# Reading the interface of a minibinder against a Saprolegniaceae protein

A tryptophan sat in a surface loop of our target, offering a broad indole ring to a binder helix. The target was an endonuclease/exonuclease/phosphatase domain-containing protein from Saprolegniaceae, and its partner a 78-residue minibinder. Every structure and binding effect here was a computed estimate, which only experiments could confirm.

Target sequence: MSSMRNPRKWSSGGHALSIMSYNVLAQCYVRSSFFPYCDSKALRWKNRSQLLKNQFAALPHRPDVICLQECDQYETFWKDTMASMGYAGIYAQKTSAKQDGVAIFWQPDRLELLHSEHVHLKHAAANAIDADLGRRLLARDNVGLVGQFQSTVDGAQIVVATTHLFWDPKEADVKLAQTQHMLAAIASFTATRGGSVFFAGDFNSLPDSDVYKHITATYASAYAAYAGGGEPAFTNCNGVNADGSPAFVGTLDYIFYDRARVDVAGLAPLMSLAEATCEGALPNRHVGSDHLPLLAEFVVKASS

Starting binder: SNEVEREDVMKKVEELLEYIKKQAKKEGKKTYRLTSSEKHYYKKLMKHALDVFTEEEVDKIEEEFLKHIKGPLEPDND

Modelled complex:
């Protein structure tokens, strides 16, 4: 099977590019007790992996680049599944033999990978402001992945980075240090190679966080910038209260981009809260992850 | 092995369990009903305990929490 999409139409003298980011919920973290509203059969990997595959197949067009977080079973499922849809991939597994990691997939007919780099976020410890923060950073196994690509159509170069930051909302200082390290890695990678930068992933941080503030000092967010709308109400939804209100909804996932070189041309609409909670929360019988996929369309500006 | 990370996770488990016990005592009850944000924290903590503990070990930790939490950890409308 091949799902190669036709080249996107060009306008405004730029290069059209679509980027998706999706925390796919690693199977190694799935227990029925975490998702009691979900049919237990839907949580079994053979069924949940088919749900995820069906979600990619149902996209209105094939994104040029797909970033995944909580990607376990890369060799046994994701690599071949995405290849059957026309995607090549690179993968950075968490350190210390943890089972999941982050991946970048791309359409080789549209983009050629030139260089890549794994980023171990524990190395943020080298710049920690005190010994306690340094020790806590060294204990984390989170990673990032950076790829430089060149368009096969017009030679335009882009840099796509993805990460999955530490989970604990009580340790925002760890997440901020990880963010600073990842941004420095992206800057160093890009300075020696070039390309318009996109930084997408699961940042485990809300829009009012220091993580978000640090990133948005340099980059814009696709979902916040397009149509002046601000960030979505949620990208993660894993519960509902008895009165119908959400138990947790929050925006943790973003597609950031270099606002000087890139314009947002469109966004895929996100599932509504009513849809996400129609069978309790996510995942459910129709959606294989407790996060929403983000998909944004961009125009990489021509040099002026 | 991940002994430092196992100790880190267990410290967070013990802190949350102590918090839950204190909240139940403040209310004069045997158990405490988690708020929405507390449920989210619990789920994330237990999810990431699977990085360093076996499924059997995580089961035992969850059993200890269930002695002090009122109702299941699922949505309230059940």
């Amino acid at each position: 099977m091949s799902s190669m999409r036709n080249p996107r139409k060009w306008s405004s003298g730029g290069h059209a590019l679509s980027i998706m980011s999706y925390n796919v919920l690693a199977q190694c973290y799935v227990r029925s007790s975490f998702f009691p509203y979900c049919d237990s059969k839907a949580l079994r990997w053979k069924n949940r992996s088919q749900l995820l595959k069906n979600q990619f197949a149902a996209l209105p067009h094939r994104p040029d680049v797909i970033c995944l977080q909580e990607c376990d079973q890369y060799e046994t499922f994701w690599k071949d599944t995405m290849a059957s849809m026309g995607y090549a991939g690179i993968y950075a597994q968490k350190t210390s033999a943890k089972q999941d990691g982050v991946a970048i997939f791309w359409q080789p007919d549209r983009l050629e990978l030139l260089h890549s780099e794994h980023v171990h976020l524990k190395h943020a410890a080298a710049n920690a402001i005190d010994a306690d923060l340094g020790r806590r950073l060294l204990a984390r196994d989170n990673v990032g992945l950076v790829g430089q690509f060149q368009s096969t159509v017009d030679g335009a170069q882009i840099v796509v980075a993805t990460t999955h930051l530490f989970w604990d909302p009580k340790e925002a200082d760890v997440k901020l240090a990880q963010t600073q390290h990842m941004l420095a890695a992206i800057a160093s990678f890009t300075a020696t190679r070039g390309g318009s930068v996109f930084f997408a992933g699961d940042f485990n941080s809300l829009p009012d966080s220091d993580v978000y503030k640090h990133i948005t000092a340099t980059y814009a967010s696709a979902y916040a910038a397009y149509a002046g709308g601000g960030e979505p109400a949620f990208t993660n939804c894993n519960g509902v209260n008895a009165d119908g209100s959400p138990a947790f909804v929050g925006t943790l996932d973003y597609i950031f981009y270099d606002r000087a070189r890139v314009d947002v041309a469109g966004l895929a609409p996100l599932m509504s809260l009513a849809e996400a909670t129609c069978e309790g929360a996510l995942p459910n019988r129709h959606v294989g992850s407790d996060h929403l996929p983000l998909l944004a369309e961009f125009v990489v500006k021509a040099s002026s | 092995s991940n002994e430092v990370e196992r100790e880190d996770v267990m410290k967070k488990v013990e802190e949350l369990l102590e918090y839950i016990k204190k909240q139940a005592k403040k209310e004069g009850k045997k158990t405490y009903r988690l708020t929405s944000s507390e449920k989210h924290y619990y789920k994330k903590l237990m999810k990431h305990a699977l990085d360093v503990f076996t499924e059997e070990e995580v089961d035992k930790i969850e059993e200890e929490f269930l002695k002090h939490i009122k109702g299941p950890l699922e949505p309230d409308n059940d």

That tryptophan was Trp167. The binder's second helix ran past it and the target's Tyr29, Phe34 and Phe248, while the first and third helices supplied salt bridges. Each round was compared with the best design so far, the incumbent.

## Round 1: E62Q

The first mutation turned Glu62, in the binder's third helix, into glutamine. The glutamate had formed a salt bridge with target Arg31 and a hydrogen bond with target Ser33.

The calculation strongly disfavored it. No reliable bound arrangement emerged, leaving no new contacts to interpret. Since glutamine has nearly the same shape, the missing charge was the likely cause.

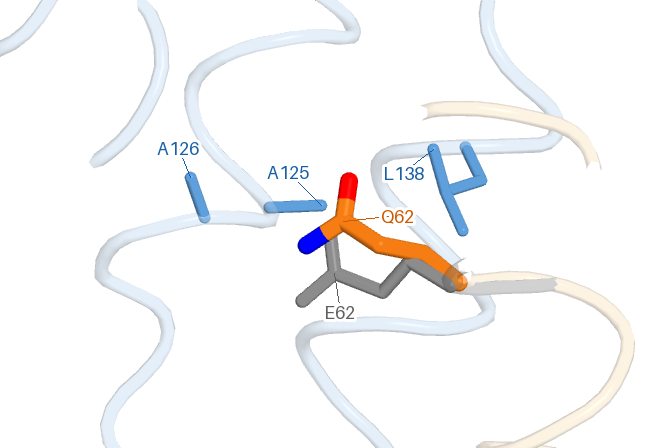
E62Q, with the old binder laid onto the new pose, the old side chain gray, the new one orange, and target Ala125, Ala126 and Leu138 blue. Throughout, dashed lines are the polar contacts of just the one model drawn; the text follows the consensus of the predictions, so the two can differ.

## Round 2: D76G

Next, glycine replaced Asp76, which had rested against target Ala242 from the binder's tail.

The calculation was indifferent, and the starting design stayed. Gly76 made no lasting contact, and binder Asn77 also left Ala242, suggesting that the tip of the tail contributed little.

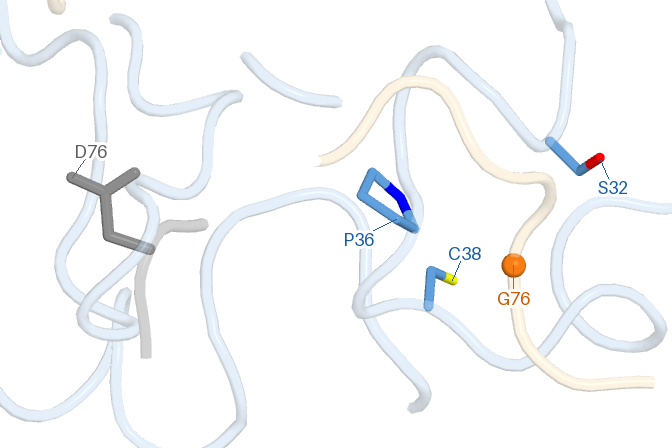
D76G, with the old binder laid onto the new pose, beside target Ser32, Pro36 and Cys38.

## Round 3: D51Y

Asp51, in the second helix, became tyrosine. On the target, the aspartate had hydrogen-bonded to Tyr29, leaned on Tyr29 and Lys98, and sat near the like charge of Asp100.

This mutation was disfavored by the calculation. Tyr51 kept the Tyr29 and Lys98 contacts and added packing and a hydrogen bond with target Lys94, while binder Asn77 left Ala242. Those contacts did not explain the setback, though an acid may have suited the two lysines better.

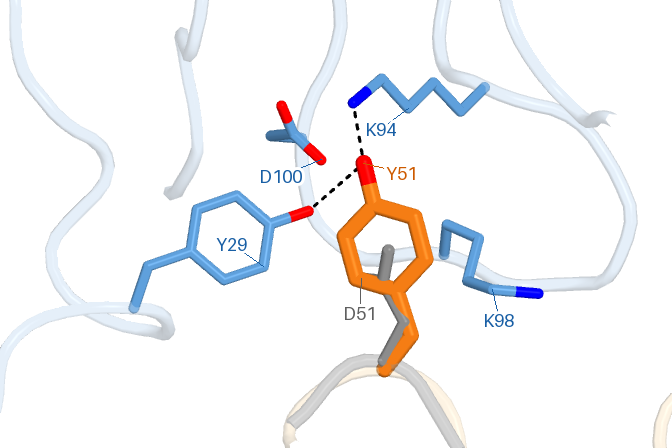
D51Y among target Tyr29, Lys94, Lys98 and Asp100.

## Round 4: D51W + D76T

Now tryptophan replaced Asp51 beside target Tyr29 and Lys98, and threonine replaced Asp76 beside target Ala242.

The calculation disfavored the pair. Trp51 retained both partners, whereas the binder's Thr76 and Asn77 let go of Ala242. Losing those tail contacts had been harmless before, so suspicion fell on exchanging the small acid at 51 for a neutral ring.

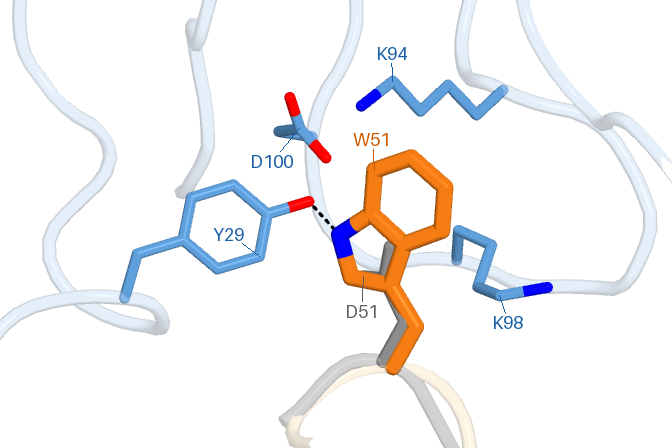
D51W with target Tyr29, Lys94, Lys98 and Asp100.

## Round 5: H40Y

His40, in the second helix, had lain against target Phe248. It became tyrosine.

Favored by the calculation, this variant became the incumbent. Tyr40 reached target Pro169 as well as Phe248, and the larger ring may have covered that nonpolar patch better in this setting. Other shifts could have mattered: binder His48 met target Tyr29, and binder Lys39 took over Ser36's hydrogen bond to target Asn241.

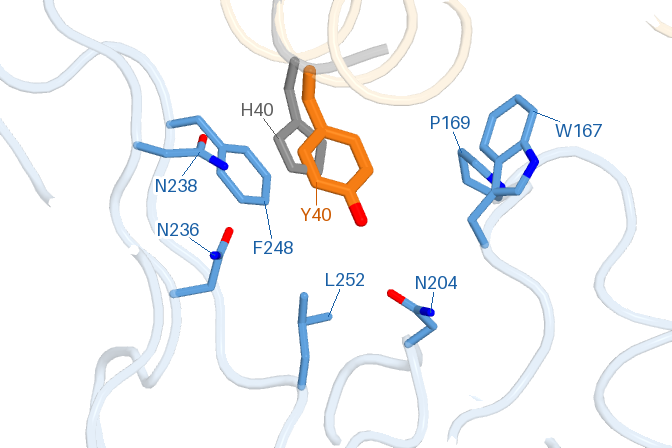
H40Y with nearby target residues including Trp167, Pro169 and Phe248.

## Round 6: Y40Q + M46S

Two second-helix residues changed together. Tyr40, against target Pro169 and Phe248, became glutamine, and Met46, against target Phe34, became serine.

The combination was heavily disfavored by the calculation, and the binder could not be placed with confidence. Removing packing at two sites was a plausible cause, but the blame could not be divided.

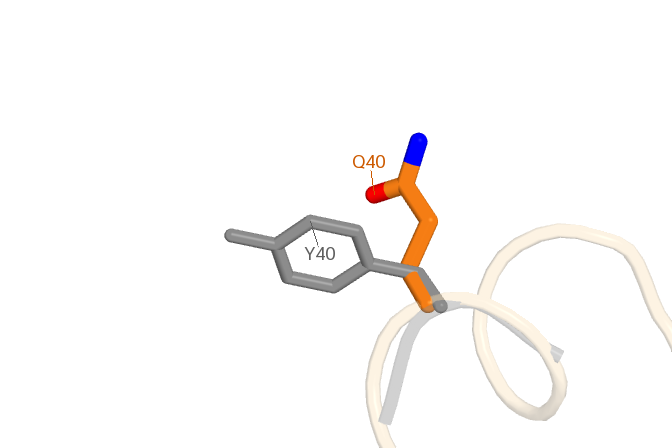
Y40Q, with the old binder laid onto the new pose and no target residue near enough to draw.

## Round 7: K39Q + K43F

Two second-helix lysines became glutamine and phenylalanine. Lys39 had hydrogen-bonded to target Asn241; Lys43 had touched target Phe34 and bonded to the backbone there and at Asn238.

The calculation favored this pair, and both joined Tyr40 in the incumbent. Gln39 bonded to the backbone of target Val240 and touched Ala247, while Phe43 nestled against target Phe34, Phe35 and Asn238. Elsewhere, binder His48 gained a hydrogen bond to target Trp167, and binder Asp51 a salt bridge to target Lys94. A ring meeting two target rings offered a reasonable explanation, though this round alone could not separate the mutations.

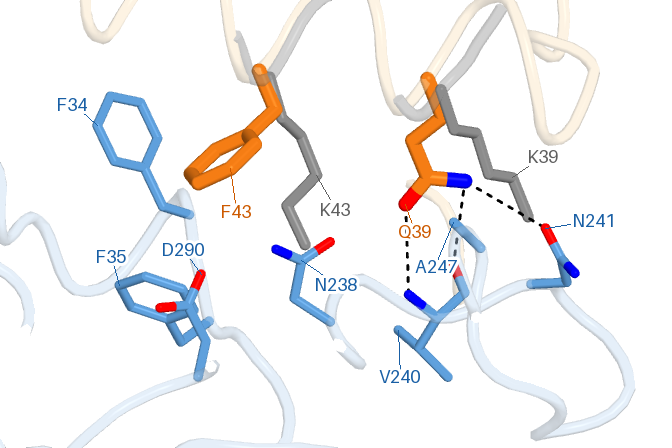
K39Q + K43F with target residues including Phe34, Phe35, Asn238, Val240 and Ala247.

## Round 8: K44L + V58I

Leucine replaced the second helix's Lys44, which had lain on target Trp167 and hydrogen-bonded to Asn204. Isoleucine replaced the third helix's Val58, which had only grazed target Arg31.

The result was a tie, so the incumbent stayed. Leu44 met target Trp167 and Pro169, and Ile58 settled against Arg31. Added packing may have offset the loss of polar contacts, including the Asn204 bond and those just gained by His48 and Asp51.

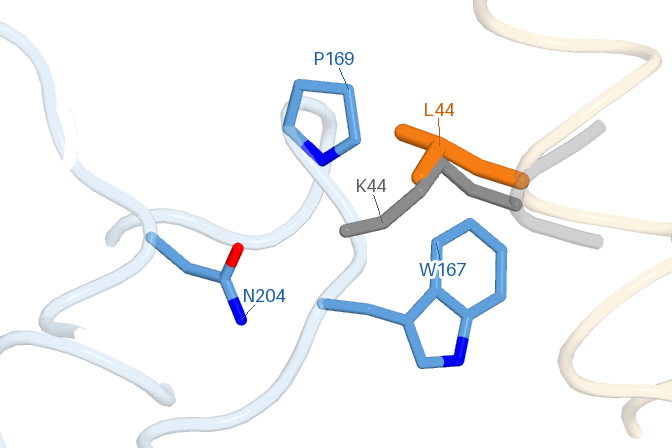
K44L beside target Trp167, Pro169 and Asn204.

## Round 9: Q39K + P72A

Gln39, which had contacted target Val240 and Ala247, returned to lysine. Alanine replaced the tail's Pro72, which had touched Val240 and shared a backbone hydrogen bond with target Ala242.

The calculation had no real preference, and neither mutation was kept. Lys39 preserved the glutamine's contacts and added a bond to target Asn241, while Ala72 merely brushed the target. This hinted that Phe43 had supplied most of the gain in round 7.

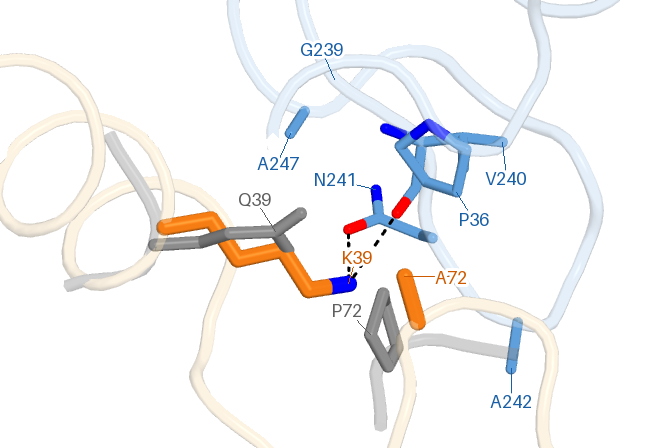
Q39K + P72A near target Pro36, Val240, Asn241, Ala242 and Ala247.

## Round 10: H48V + E55W

His48, in the second helix, had touched target Phe166 and Trp167 and hydrogen-bonded to the latter. It became valine, while Glu55, a third-helix residue skimming target Arg31, became tryptophan.

Together they were disfavored by the calculation. Trp55 lay against Arg31, but Val48 kept only the packing on Trp167, and binder Asp51 lost its bridge to target Lys94. The short valine probably could not replace histidine's reach and hydrogen bonding, although Trp55 might have contributed.

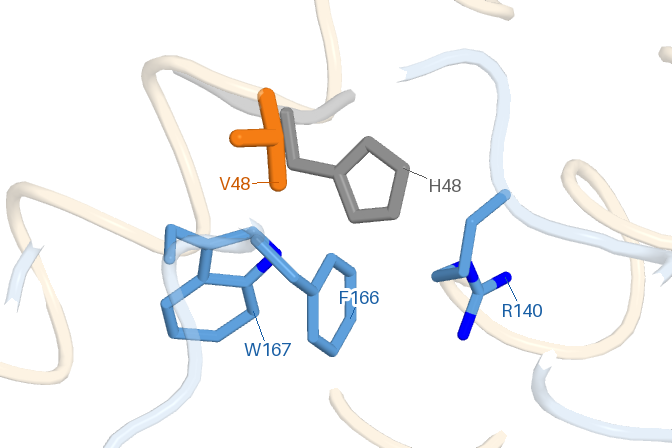
H48V facing target Arg140, Phe166 and Trp167.

## Round 11: E55D + D59L

Two third-helix acids changed near target Arg31. Glu55, at its fringe, became aspartate, and Asp59, its salt-bridge partner, became leucine.

The variant came out about level and was not adopted. Asp55 had no stable contact and Leu59 hardly reached Arg31, while binder Asp8 gained a bridge to target Arg135 and moved clear of target Glu171. Either that compensated, or the bridge from 59 mattered less than the one from 62.

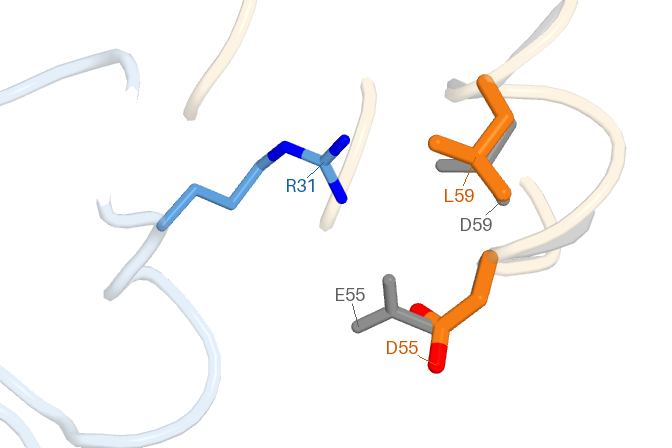
E55D + D59L around target Arg31.

## Round 12: K44L

Here leucine alone replaced Lys44, the neighbor of target Trp167 and Asn204.

The calculation neither favored nor disfavored it, and lysine remained. Leu44 again covered target Trp167 and Pro169 while the same polar contacts disappeared, apparently an even trade. Both side chains could lay a stretch of hydrocarbon on the indole.

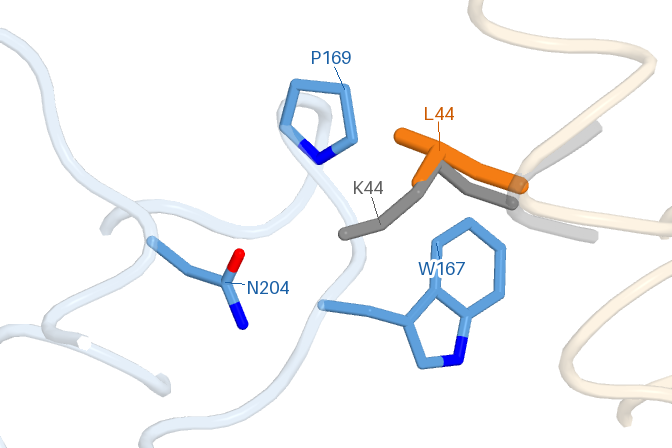
K44L with target Trp167, Pro169 and Asn204.

## Round 13: Y40M + H48V

Methionine replaced Tyr40 against target Phe248, and valine replaced His48 against target Phe166 and Trp167.

The calculation disfavored this variant. Met40 still touched Phe248, but Val48 lost Phe166 and the hydrogen bond to Trp167, and the bridge to target Lys94 vanished again. Two setbacks now shared H48V, which implicated it without isolating it.

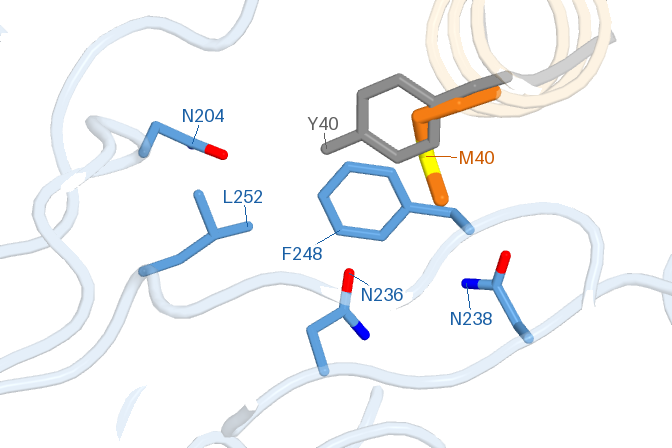
Y40M near target Asn204, Asn236, Asn238, Phe248 and Leu252.

## Round 14: Y40H + E63K

Tyr40, resting on target Phe248, went back to histidine. Glu63, a third-helix residue with no consistent target partner, became lysine.

Little separated this design from the incumbent, which stayed. His40 kept Phe248, and Lys63 found no partner. Tyrosine's earlier advantage may have faded because it no longer reached target Pro169 in the incumbent, or Lys63 may have masked a loss.

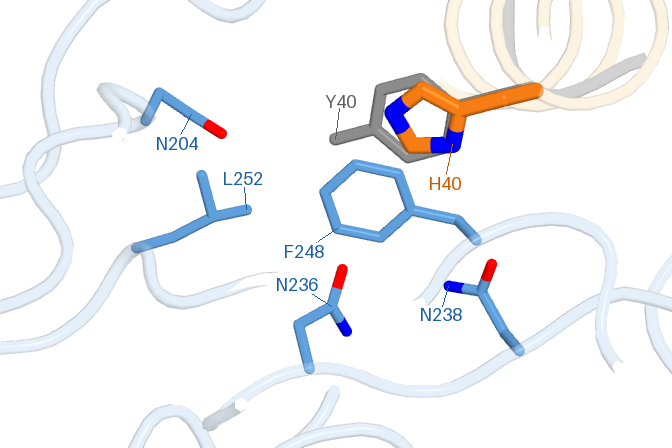
Y40H beside target Asn204, Asn236, Asn238, Phe248 and Leu252.

## Round 15: P72A

Alanine alone replaced the tail's Pro72, which had touched target Val240 and bonded to the backbone of Ala242.

The calculation scarcely distinguished the two, and proline was retained. Ala72 kept Val240 without the backbone bond, and binder Val58 regained target Arg31. The proline ring therefore seemed dispensable.

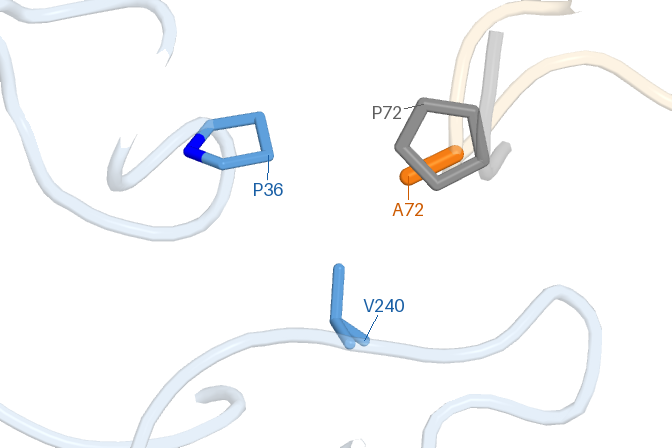
P72A next to target Pro36 and Val240.

## What the target asked of a binder

The best design carried K39Q + H40Y + K43F. The calculation favored it over the start by a wide margin and predicted its interface with confidence.

Final binder: SNEVEREDVMKKVEELLEYIKKQAKKEGKKTYRLTSSEQYYYFKLMKHALDVFTEEEVDKIEEEFLKHIKGPLEPDND

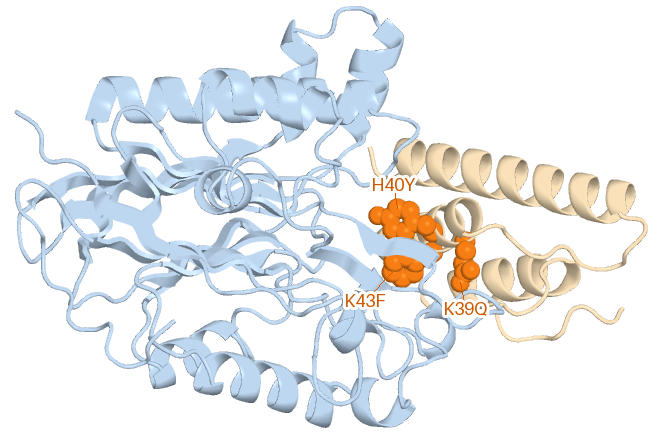
The final complex, with the target pale blue, the binder pale orange, and side chains that differ from the start as orange spheres.

So what did the predictions favor? The binder's second helix carried the interface, with phenylalanine at 43 against target Phe34 and Phe35, and a ring at 40 against Phe248, where tyrosine won in one setting and histidine tied in another. Binder Tyr41, Lys44, Leu45 and His48 gathered around target Trp167. Position 44 accepted leucine, whereas 48 seemed to prefer a ring that could hydrogen-bond.

Around that core, the predictions favored aspartate at binder position 51, near target Lys94 and Lys98, and especially glutamate at 62, facing target Arg31 and Ser33. The first helix's salt bridges were never tested by mutation, while binder positions 39, 58, 59, 72 and 76 appeared more forgiving. The changes to avoid, on these estimates, were neutralizing 62, putting a bulky aromatic at 51, stripping the packing from 40 and 46 together, and probably shortening 48 to valine.